The target was RsbW from a cyanobacterium, possibly a single domain of the full protein; relatives of RsbW are known as bacterial anti-sigma factors with kinase activity. The binder was a nanobody of 113 residues, and both chains are numbered sequentially from their first residue.

Target sequence: MPLPQITPLQVPSSLDSLAKVLSWFDQLYQSFIPKSVWLRCQLALAEGFTNAVRHAHKGLSSDLQIDLEVTVLEQQVEIRIWDFGSPFDLMKQIKDLPTDIDHHSGGGRGLKLMRDIADYLSYEQEEDGRNCLLIVKQFSTDY

Starting binder sequence: EVQLVESGGGVVQPGGSLRLSCVASRINFSVSLMAWYRQTPGNQRDWLATIAFLLITDYADSVKGRFTVSRDNAKNTVYLQMNSLRPEDTALYYCRDEYLEYWGQGTLVTVSS

This is the structural model for those sequences.
């Protein structure tokens, strides 16, 4: 496959879509990518998508669509998730996660996983009014 | 309705072992992020372990090396194997679906002679 490989998906804003999103992502796997890296990217995607549904689209119709895009490059994977929710400071929430989360009742575990997986993570509102979560994972090929 | 039912709690002597189970229903377990927590009276629930649907695990420092989380997707079940138990492990143990933010009812573990 020629690189970069850029693959979009659009699904309803519902946790019911999660299985479809993860199945779609897994079909994009290419053998030059370490499998452990791909599995971690899949987990980060699950966290990012779940965040879009629960936080960005809170109180909005499940008919609202979430756009996703996966870009496969020679030494990195990029995951983009767009939402239409109210702007919020996800990066501040991730940065402010307690280092001793063991003493907190629920929440934040998914955000911590996404932070721990990503080599680069951003969440910015674009000029069209959508918010874009960007998750980047870098890797070395096994040759 | 989502239901999470923990079991396997009981009374055990220090140094002993127990295996807790949490059976989930009415969720898509195969894409779930499951966790174990515990609670002592008057305190918040403390996170212990997390297991993703891809079997990636993470543990609180207080239980690393003694506790092992695992899952059986065919049985919609997550397990917590607890070894080398100590009196301070006495607590009510809960499983949680982290994506749905849903708690089980808890199972009591007592470590005493």
């Amino acid at each position: 496959m020629p690189l970069p490989q850029i693959t979009p998906l659009q699904v309803p804003s519902s946790l019911d879509s999660l299985a479809k999103v993860l199945s779609w992502f897994d079909q994009l796997y290419q053998s030059f990518i370490p499998k452990s890296v791909w599995l971690r990217c899949q987990l980060a995607l699950a966290e990012g998508f779940t965040n879009a549904v629960r936080h960005a689209h809170k109180g909005l119709s499940s008919d609202l669509q979430i756009d996703l895009e996966v870009t496969v490059l020679e030494q990195q994977v990029e995951i983009r998730i767009w939402d239409f929710g109210s702007p919020f400071d996800l990066m501040k929430q991730i940065k402010d996660l307690p280092t001793d989360i063991d003493h907190h009742s629920g929440g934040g575990r998914g955000l911590k996983l996404m932070r721990d997986i990503a080599d680069y993570l951003s969440y910015e509102q674009e000029e069209d009014g959508r918010n874009c979560l960007l998750i980047v994972k870098q890797f070395s090929t096994d040759y | 309705e989502v239901q999470l039912v923990e079991s396997g709690g009981g009374v055990v002597q220090p140094g002993g072992s127990l295996r807790l189970s949490c059976v989930a229903s009415r969720i898509n377990f195969s894409v779930s992020l499951m966790a174990w927590y515990r609670q002592t009276p008057g305190n918040q629930r403390d996170w212990l372990a997390t297991i993703a649907f891809l079997l990636i695990t993470d543990y609180a420092d207080s239980v690393k090396g003694r506790f092992t989380v695992s899952r059986d997707n065919a049985k919609n079940t997550v397990y917590l194997q607890m070894n080398s138990l100590r009196p301070e492990d006495t607590a009510l143990y809960y499983c949680r679906d982290e994506y749905l933010e849903y708690w089980g009812q808890g199972t009591l573990v007592t470590v005493s002679s």

The site on the target is mostly helical. One helical stretch runs from Leu15 to Leu22, a second from Leu39 to His55, and a third spans Arg109 to Leu113, with a loop from Asp102 to Gly107 beside it. The surface is therefore a greasy patch of leucines and alanines bordered by charged residues, notably Glu47, Arg54, Arg109 and Lys112. In the starting model, binder residues Val31, Ala52, Phe53, Leu54 and Ile56 covered much of the greasy patch. Binder Tyr99 packed against target Leu18, Glu47 and Thr50 and hydrogen-bonded to Glu47. Binder Asp58 and Glu101 formed salt bridges with target Lys112 and Arg54, and binder Trp47 rested on Asp102 and Arg109. Every structure and every outcome described here was computed, and none was measured.

Trial 1 combined the mutations Thr50→Tyr and Tyr99→Ile. Per the model, the pair probably lowered affinity for the target. Binder Thr50, in CDR2, had made only slight contact with target Arg109, whereas Tyr99, in CDR3, had packed on Leu18, Glu47 and Thr50 and hydrogen-bonded to Glu47. The model gave no reliable placement for either new side chain. Isoleucine has no polar group with which to replace the tyrosine's side-chain hydrogen bond, which may have contributed, but the two mutations were not separated.

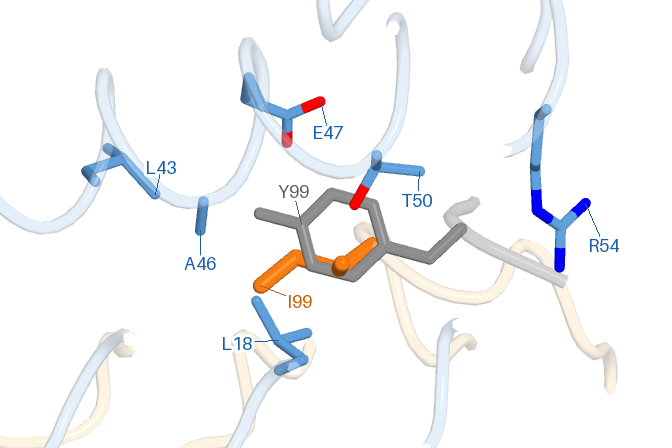
Close-up of Tyr99→Ile, with the old side chain in gray, the new one in orange and target residues, including Leu18, Glu47 and Thr50, in blue. The close-ups each come from a single predicted structure, whose polar contacts are dashed; a bond that most other predictions lack is treated as absent in the text.

Trial 2 paired Tyr99→Leu with Glu101→Lys, both in CDR3. Set against the running best, still the starting design, this double mutant was predicted to underperform. Binder Glu101 had formed a salt bridge with target Arg54, and Tyr99 had made the contacts already described. Neither replacement was placed with confidence. Lysine reverses the charge facing Arg54, so repulsion between like charges is a plausible part of the loss, though the leucine may have cost something too.

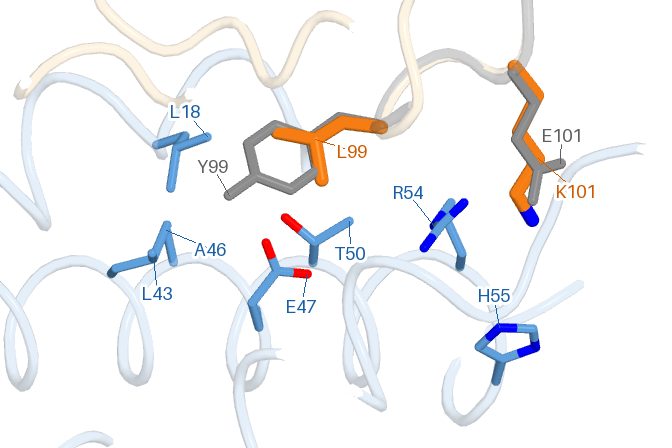
Tyr99→Leu and Glu101→Lys laid onto the earlier design's pose, near target Leu18, Glu47 and Arg54.

Trial 3 joined Leu33→Thr in CDR1 to Tyr99→Gln in CDR3. The resulting variant was predicted to bind less strongly than the running best. Binder Leu33 had packed on target Leu113, and Tyr99 had held its place over Leu18, Glu47 and Thr50. The new positions could not be read with any certainty. Both replacements are less suited to greasy packing than the residues they displaced, which may explain the drop, but the trial does not show which one mattered more.

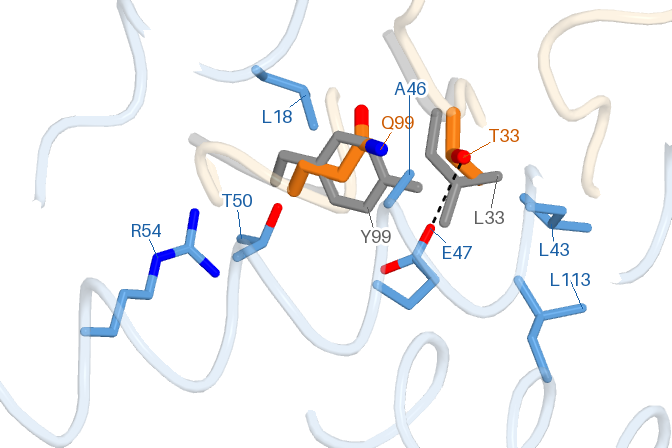
Close-up of Leu33→Thr and Tyr99→Gln, with target Leu18, Glu47, Thr50 and Leu113 among the residues drawn.

Trial 4 tested a single mutation, Leu33→Pro. Per the model, it probably lowered affinity for the target. Binder Leu33 had packed against target Leu113, one greasy side chain against another. The variant's own pose was too uncertain to show what the proline did. Proline is smaller than leucine and stiffens the chain, so it may have filled this spot poorly.

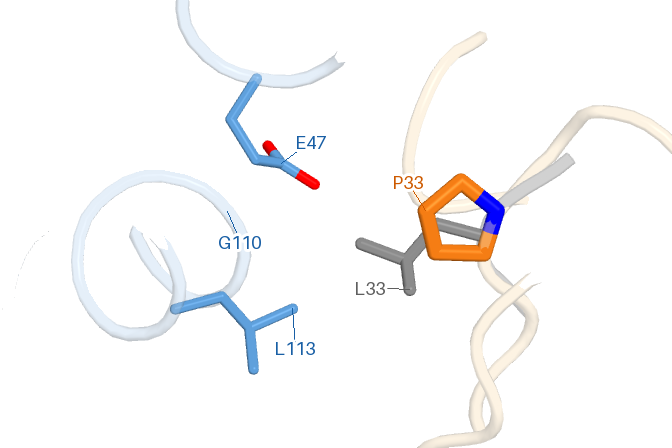
Leu33→Pro laid onto the earlier design's pose, with target Glu47, Gly110 and Leu113.

Trial 5 made the mutation Val31→Leu in CDR1. Against the running best, it was predicted to come out about level, and the starting design was kept. Valine had packed on target Leu18, Ala19 and Leu22; leucine kept Ala19 and Leu22 but not Leu18. Binder Tyr99 also lost its packing on Glu47 and its hydrogen bond there. Exchanging one greasy side chain for another probably preserved most of the local character, though the contacts do not explain why the Tyr99 losses went without a visible penalty.

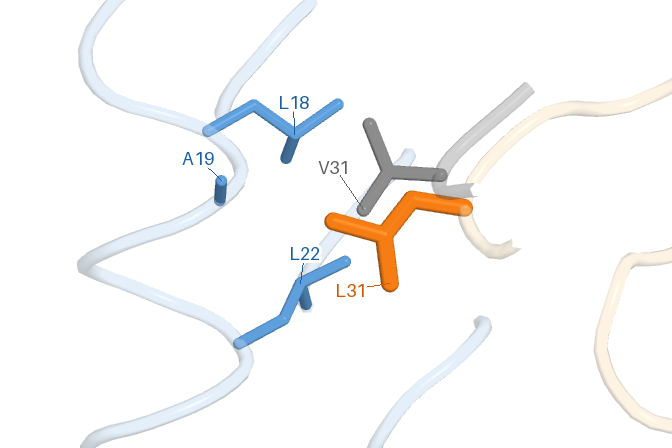
Close-up of Val31→Leu beside target Leu18, Ala19 and Leu22.

Trial 6 brought together Leu55→Asp in CDR2 and Leu100→Ile in CDR3. The double mutant was predicted to bind more strongly, and it became the running best. Binder residue 55 had no steady contact with the target before or after the change. Leu100 had made only faint contact with target Leu15, and Ile100 made none that lasted. The contacts therefore do not explain the gain, and it cannot be assigned to either mutation.

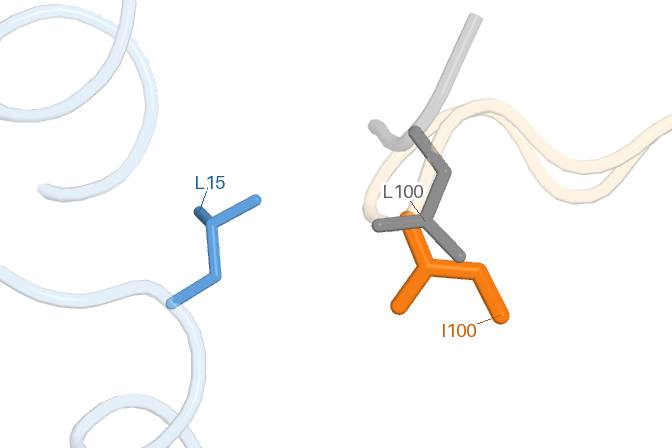
Close-up of Leu100→Ile near target Leu15.

Trial 7 changed two CDR2 residues of that new design, Leu54→Gln and Ile56→Pro. Per the model, the combination probably lowered affinity for the target. Binder Leu54 had packed on target Leu39, and Ile56 on target Leu43. Neither new side chain had a trustworthy position. Proline offers less greasy surface than isoleucine, which may have weakened this edge of the interface, but the effect of the glutamine cannot be told apart from it.

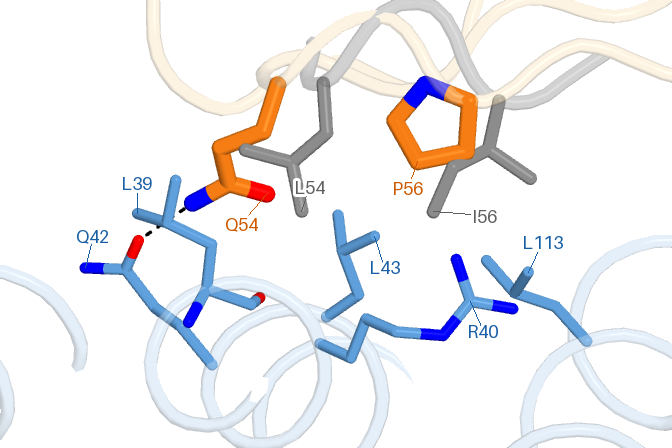
Close-up of Leu54→Gln and Ile56→Pro around target Leu39, Gln42 and Leu43.

Trial 8 returned to CDR3 with Tyr99→Lys alone. Measured against the running best, the variant was predicted to fall far short. The tyrosine had packed on target Leu18 and Glu47 and hydrogen-bonded to Glu47. No dependable pose emerged for the lysine. Its positive charge could in principle attract Glu47, but it has no aromatic ring to lay against the surface, and that is one plausible source of the loss.

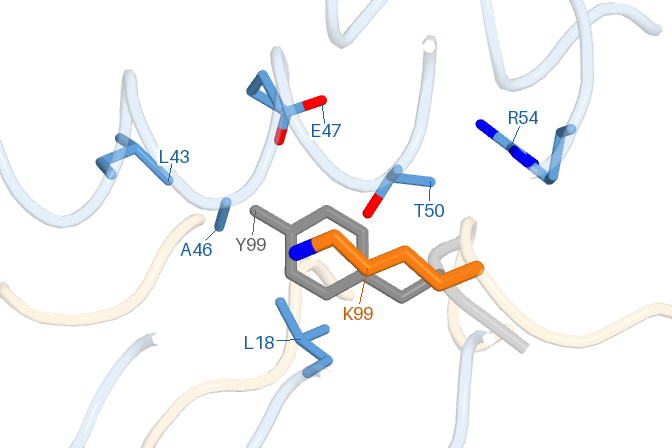
Tyr99→Lys laid onto the earlier design's pose, near target Leu18, Ala46, Glu47 and Arg54.

Trial 9 introduced Ile56→Val in CDR2. This variant was predicted to bind about as strongly as the running best, which was left unchanged. Isoleucine had packed on target Leu43; valine made only light contact with Arg40 and Leu113. Valine is a slightly smaller side chain of the same greasy, branched kind, so the position may tolerate this modest trimming.

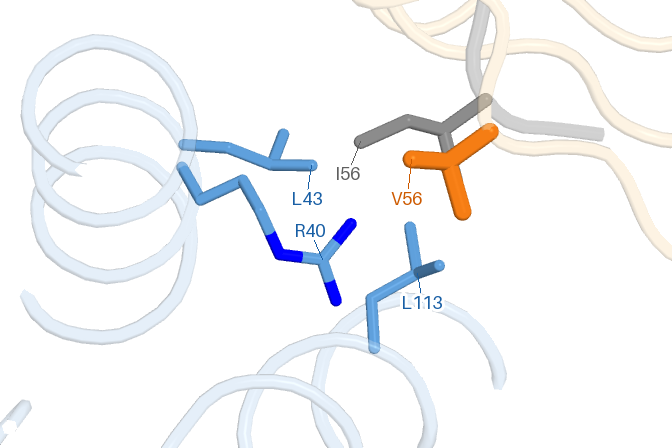
Close-up of Ile56→Val with target Arg40, Leu43 and Leu113.

Trial 10 made the single mutation Leu54→Val, also in CDR2. Per the model, it probably boosted affinity for the target by a large margin, and the variant became the running best. The leucine had packed on target Leu39 alone, whereas the valine packed on both Leu39 and Leu43. The more compact side chain may have fitted better between these two leucines.

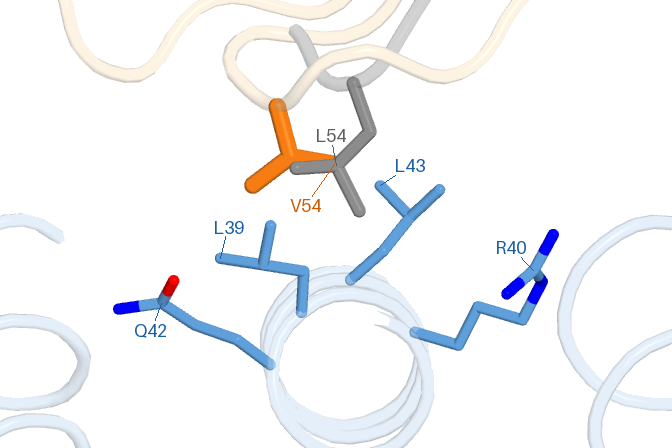
Close-up of Leu54→Val beside target Leu39 and Leu43.

Trial 11 combined Tyr99→Ile and Ile100→Ser in CDR3. Compared with the running best, the pair was predicted to do far worse. Tyr99 had by then packed on target Leu18, Ala46, Glu47 and Thr50, with its hydrogen bond to Glu47. Ile99 kept none of these and showed only a hydrogen bond from its backbone to target Arg54. Binder residue 100 went from faint contact with Leu15 to no steady contact. The loss of the tyrosine's many contacts is the likelier cause, although the serine was not tested separately.

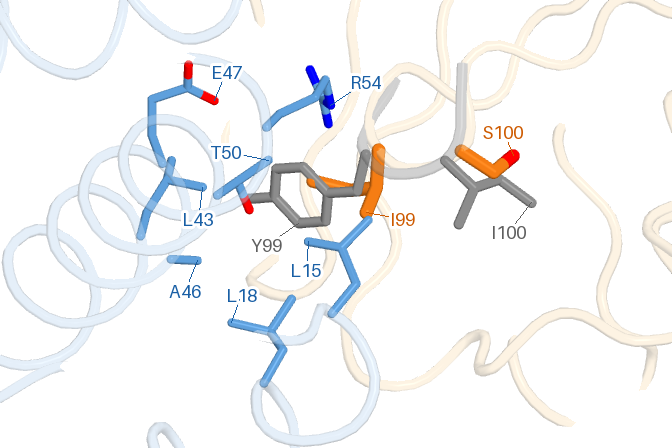
Close-up of Tyr99→Ile and Ile100→Ser, with target Leu15, Leu18, Glu47 and Arg54 among the residues drawn.

Trial 12 placed Leu33→Ile in CDR1 together with Val54→Ala in CDR2. The double mutant was predicted to bind much less strongly. Leu33 had packed on target Leu113, and Val54 on target Leu39 and Leu43. The model was unsure where either replacement sat. Alanine is smaller than valine and may have left the two target leucines poorly covered, but the contribution of Ile33 remains unknown.

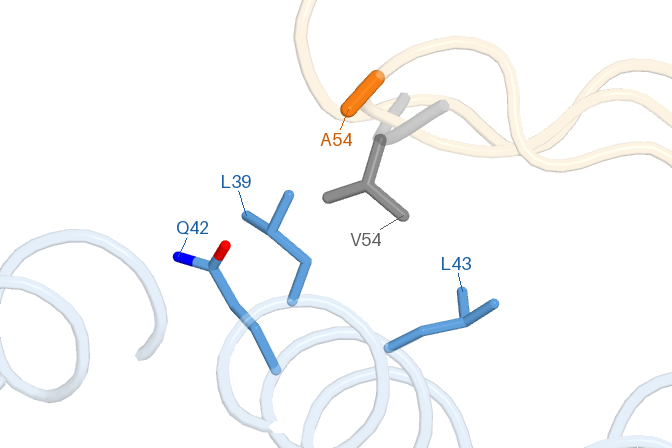
Val54→Ala laid onto the earlier design's pose, near target Leu39, Gln42 and Leu43.

Trial 13 repeated Tyr99→Lys, this time in the design carrying Val54. Per the model, the mutation probably lowered affinity for the target. Here the lysine could be followed: it packed on target Leu18, formed a salt bridge with Glu47 and made a backbone hydrogen bond to Arg54. It gave up the tyrosine's packing on Ala46 and Thr50. The new charge pairing apparently did not make up for the lost aromatic surface.

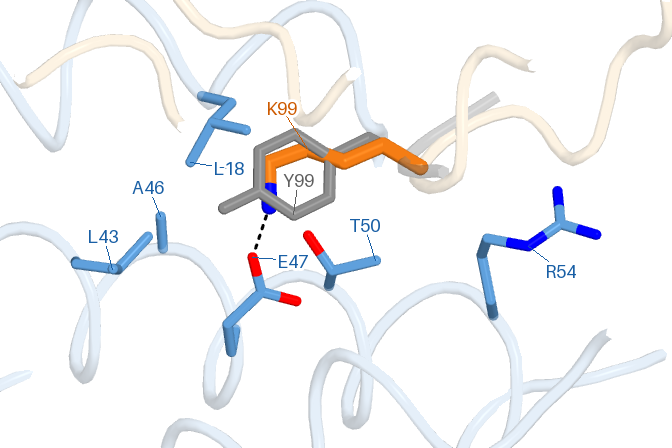
Close-up of Tyr99→Lys near target Leu18, Ala46, Glu47, Thr50 and Arg54.

Trial 14 paired Val31→Thr in CDR1 with Val54→Asn in CDR2. The variant was predicted to outperform the running best and took its place. Thr31 packed on target Leu18, Ala19 and Leu22, where the valine had reached only the last two. Asn54 kept its packing on Leu39, lost that on Leu43, and gained side-chain hydrogen bonds to the backbone of Leu39 and to Gln42. Binder Ile56 also came to pack on Leu39. The added hydrogen bonds may account for some of the gain, but the two mutations were not tested apart.

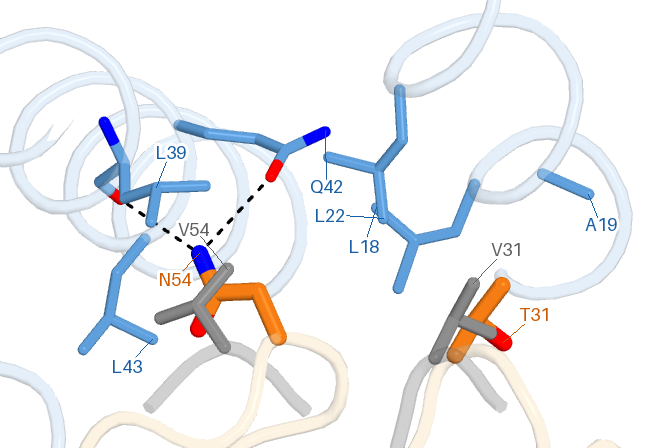
Close-up of Val31→Thr and Val54→Asn, with target Leu18, Leu22, Leu39 and Gln42 among the residues drawn.

Trial 15 replaced a large CDR2 side chain through Phe53→Pro. This variant was predicted to bind far less strongly. The phenylalanine had packed on target Leu22, Gln42, Leu43 and Ala46, while the proline made no steady contact with the target. Elsewhere, binder Asp46 gained a hydrogen bond to target His103, and binder Arg96 packed on Gly106. These gains evidently did not offset the loss of a broad aromatic side chain from the greasy patch.

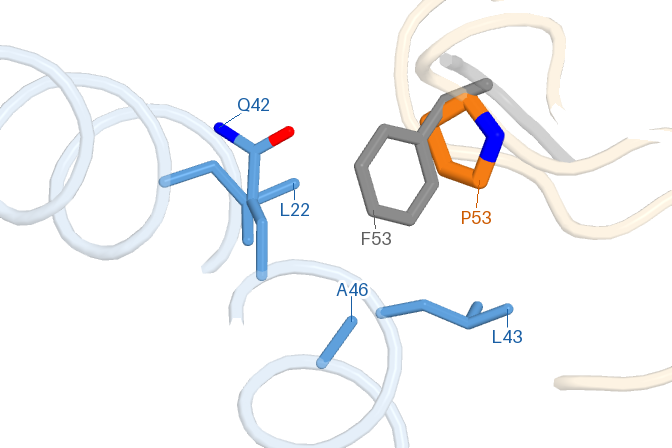
Close-up of Phe53→Pro at target Leu22, Gln42, Leu43 and Ala46.

Trial 16 combined Thr31→Val with Asp55→Leu, restoring the starting residues at both positions. Per the model, the pair probably did not alter affinity for the target, and the running best stood. Val31 packed on the same three target residues as Thr31, and residue 55 again had no steady contact. Binder Asp58 did come near target Asp116, a pairing of like charges. The unchanged contacts at residue 31 fit the level result.

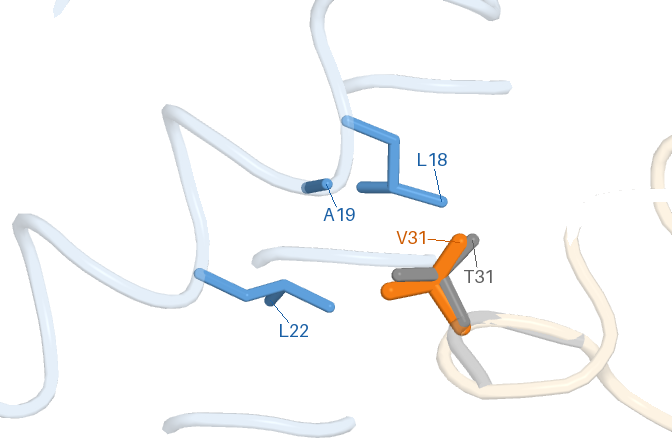
Close-up of Thr31→Val against target Leu18, Ala19 and Leu22.

Trial 17 joined Ala52→Asn to Asn54→Leu, both in CDR2. Against the running best, the double mutant was predicted to fare far worse. Asn52 still packed on target Leu43, as alanine had. Leu54 packed on Leu39, Arg40 and Leu43 but lost the asparagine's hydrogen bonds to Leu39 and Gln42. The whole pose shifted: binder Thr31 lost Leu18 and Ala19, and Phe53 lost Leu22, while Glu101 gained packing on Leu15. Leucine cannot replace the asparagine's side-chain hydrogen bonds, which may have contributed, though Asn52 may share the blame.

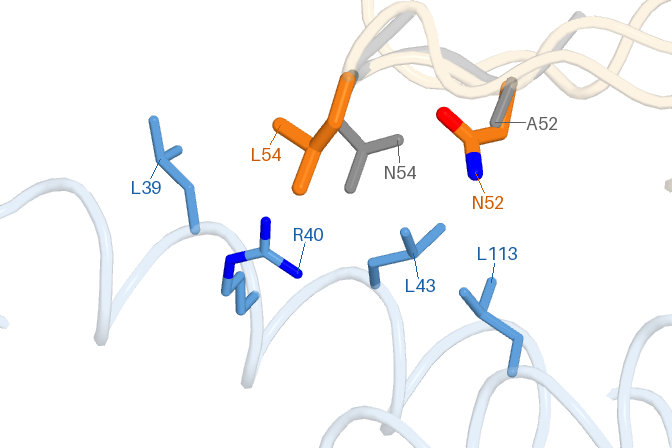
Ala52→Asn and Asn54→Leu, with the old binder laid onto the new pose, near target Leu39, Arg40 and Leu43.

The best design overall was therefore the one reached in trial 14. It differs from the start by Val31→Thr, Leu54→Asn, Leu55→Asp and Leu100→Ile, and it was predicted to bind far better than the starting design, with a confidently modelled interface.

Final binder sequence: EVQLVESGGGVVQPGGSLRLSCVASRINFSTSLMAWYRQTPGNQRDWLATIAFNDITDYADSVKGRFTVSRDNAKNTVYLQMNSLRPEDTALYYCRDEYIEYWGQGTLVTVSS

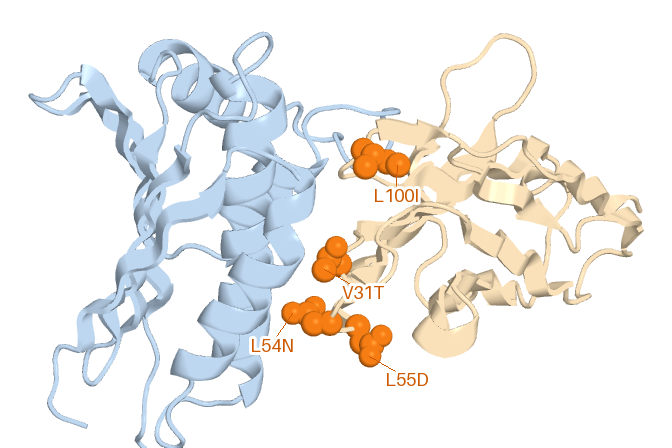
The whole final complex, with the target in pale blue, the binder in pale orange and the side chains that differ from the start as orange spheres.

Taken together, the predictions favor a binder that covers the target's leucine-rich helices with well-fitted greasy and aromatic side chains and adds polar contacts at the edges. Position 99 favors tyrosine, which combines a ring over Leu18, Ala46 and Thr50 with a hydrogen bond to Glu47. Lysine lowered the prediction twice on its own, even when it paired with Glu47; isoleucine, leucine and glutamine also did poorly, but only alongside other mutations. Position 53 favors phenylalanine, and proline there was strongly disfavored.

Position 54 is sensitive to both size and polarity. Valine clearly improved on leucine, and asparagine, with its hydrogen bonds to Leu39 and Gln42, appeared in the best design. Its separate contribution is unproven, as is the harm from glutamine, alanine or a return to leucine in the later design. Position 56 accepts isoleucine or valine, while proline is suspect. Position 33 favors leucine against target Leu113; proline was unfavorable there, and threonine and isoleucine were seen only in losing pairs. Position 31 is forgiving, with valine, leucine and threonine all compatible with good predictions.

The charges deserve care. Keeping Glu101 opposite target Arg54 is sensible, since the pair that included its reversal to lysine lost ground. Asp58 opposite Lys112 and Trp47 beside Asp102 and Arg109 persisted in the best design but were never varied, so their value is inferred from contacts alone. Positions 55 and 100 touch the target little or not at all, and the benefit seen when both changed remains unexplained. What the predictions most clearly advise against is removing the aromatic side chains at 53 and 99 or placing proline at 33 or 53.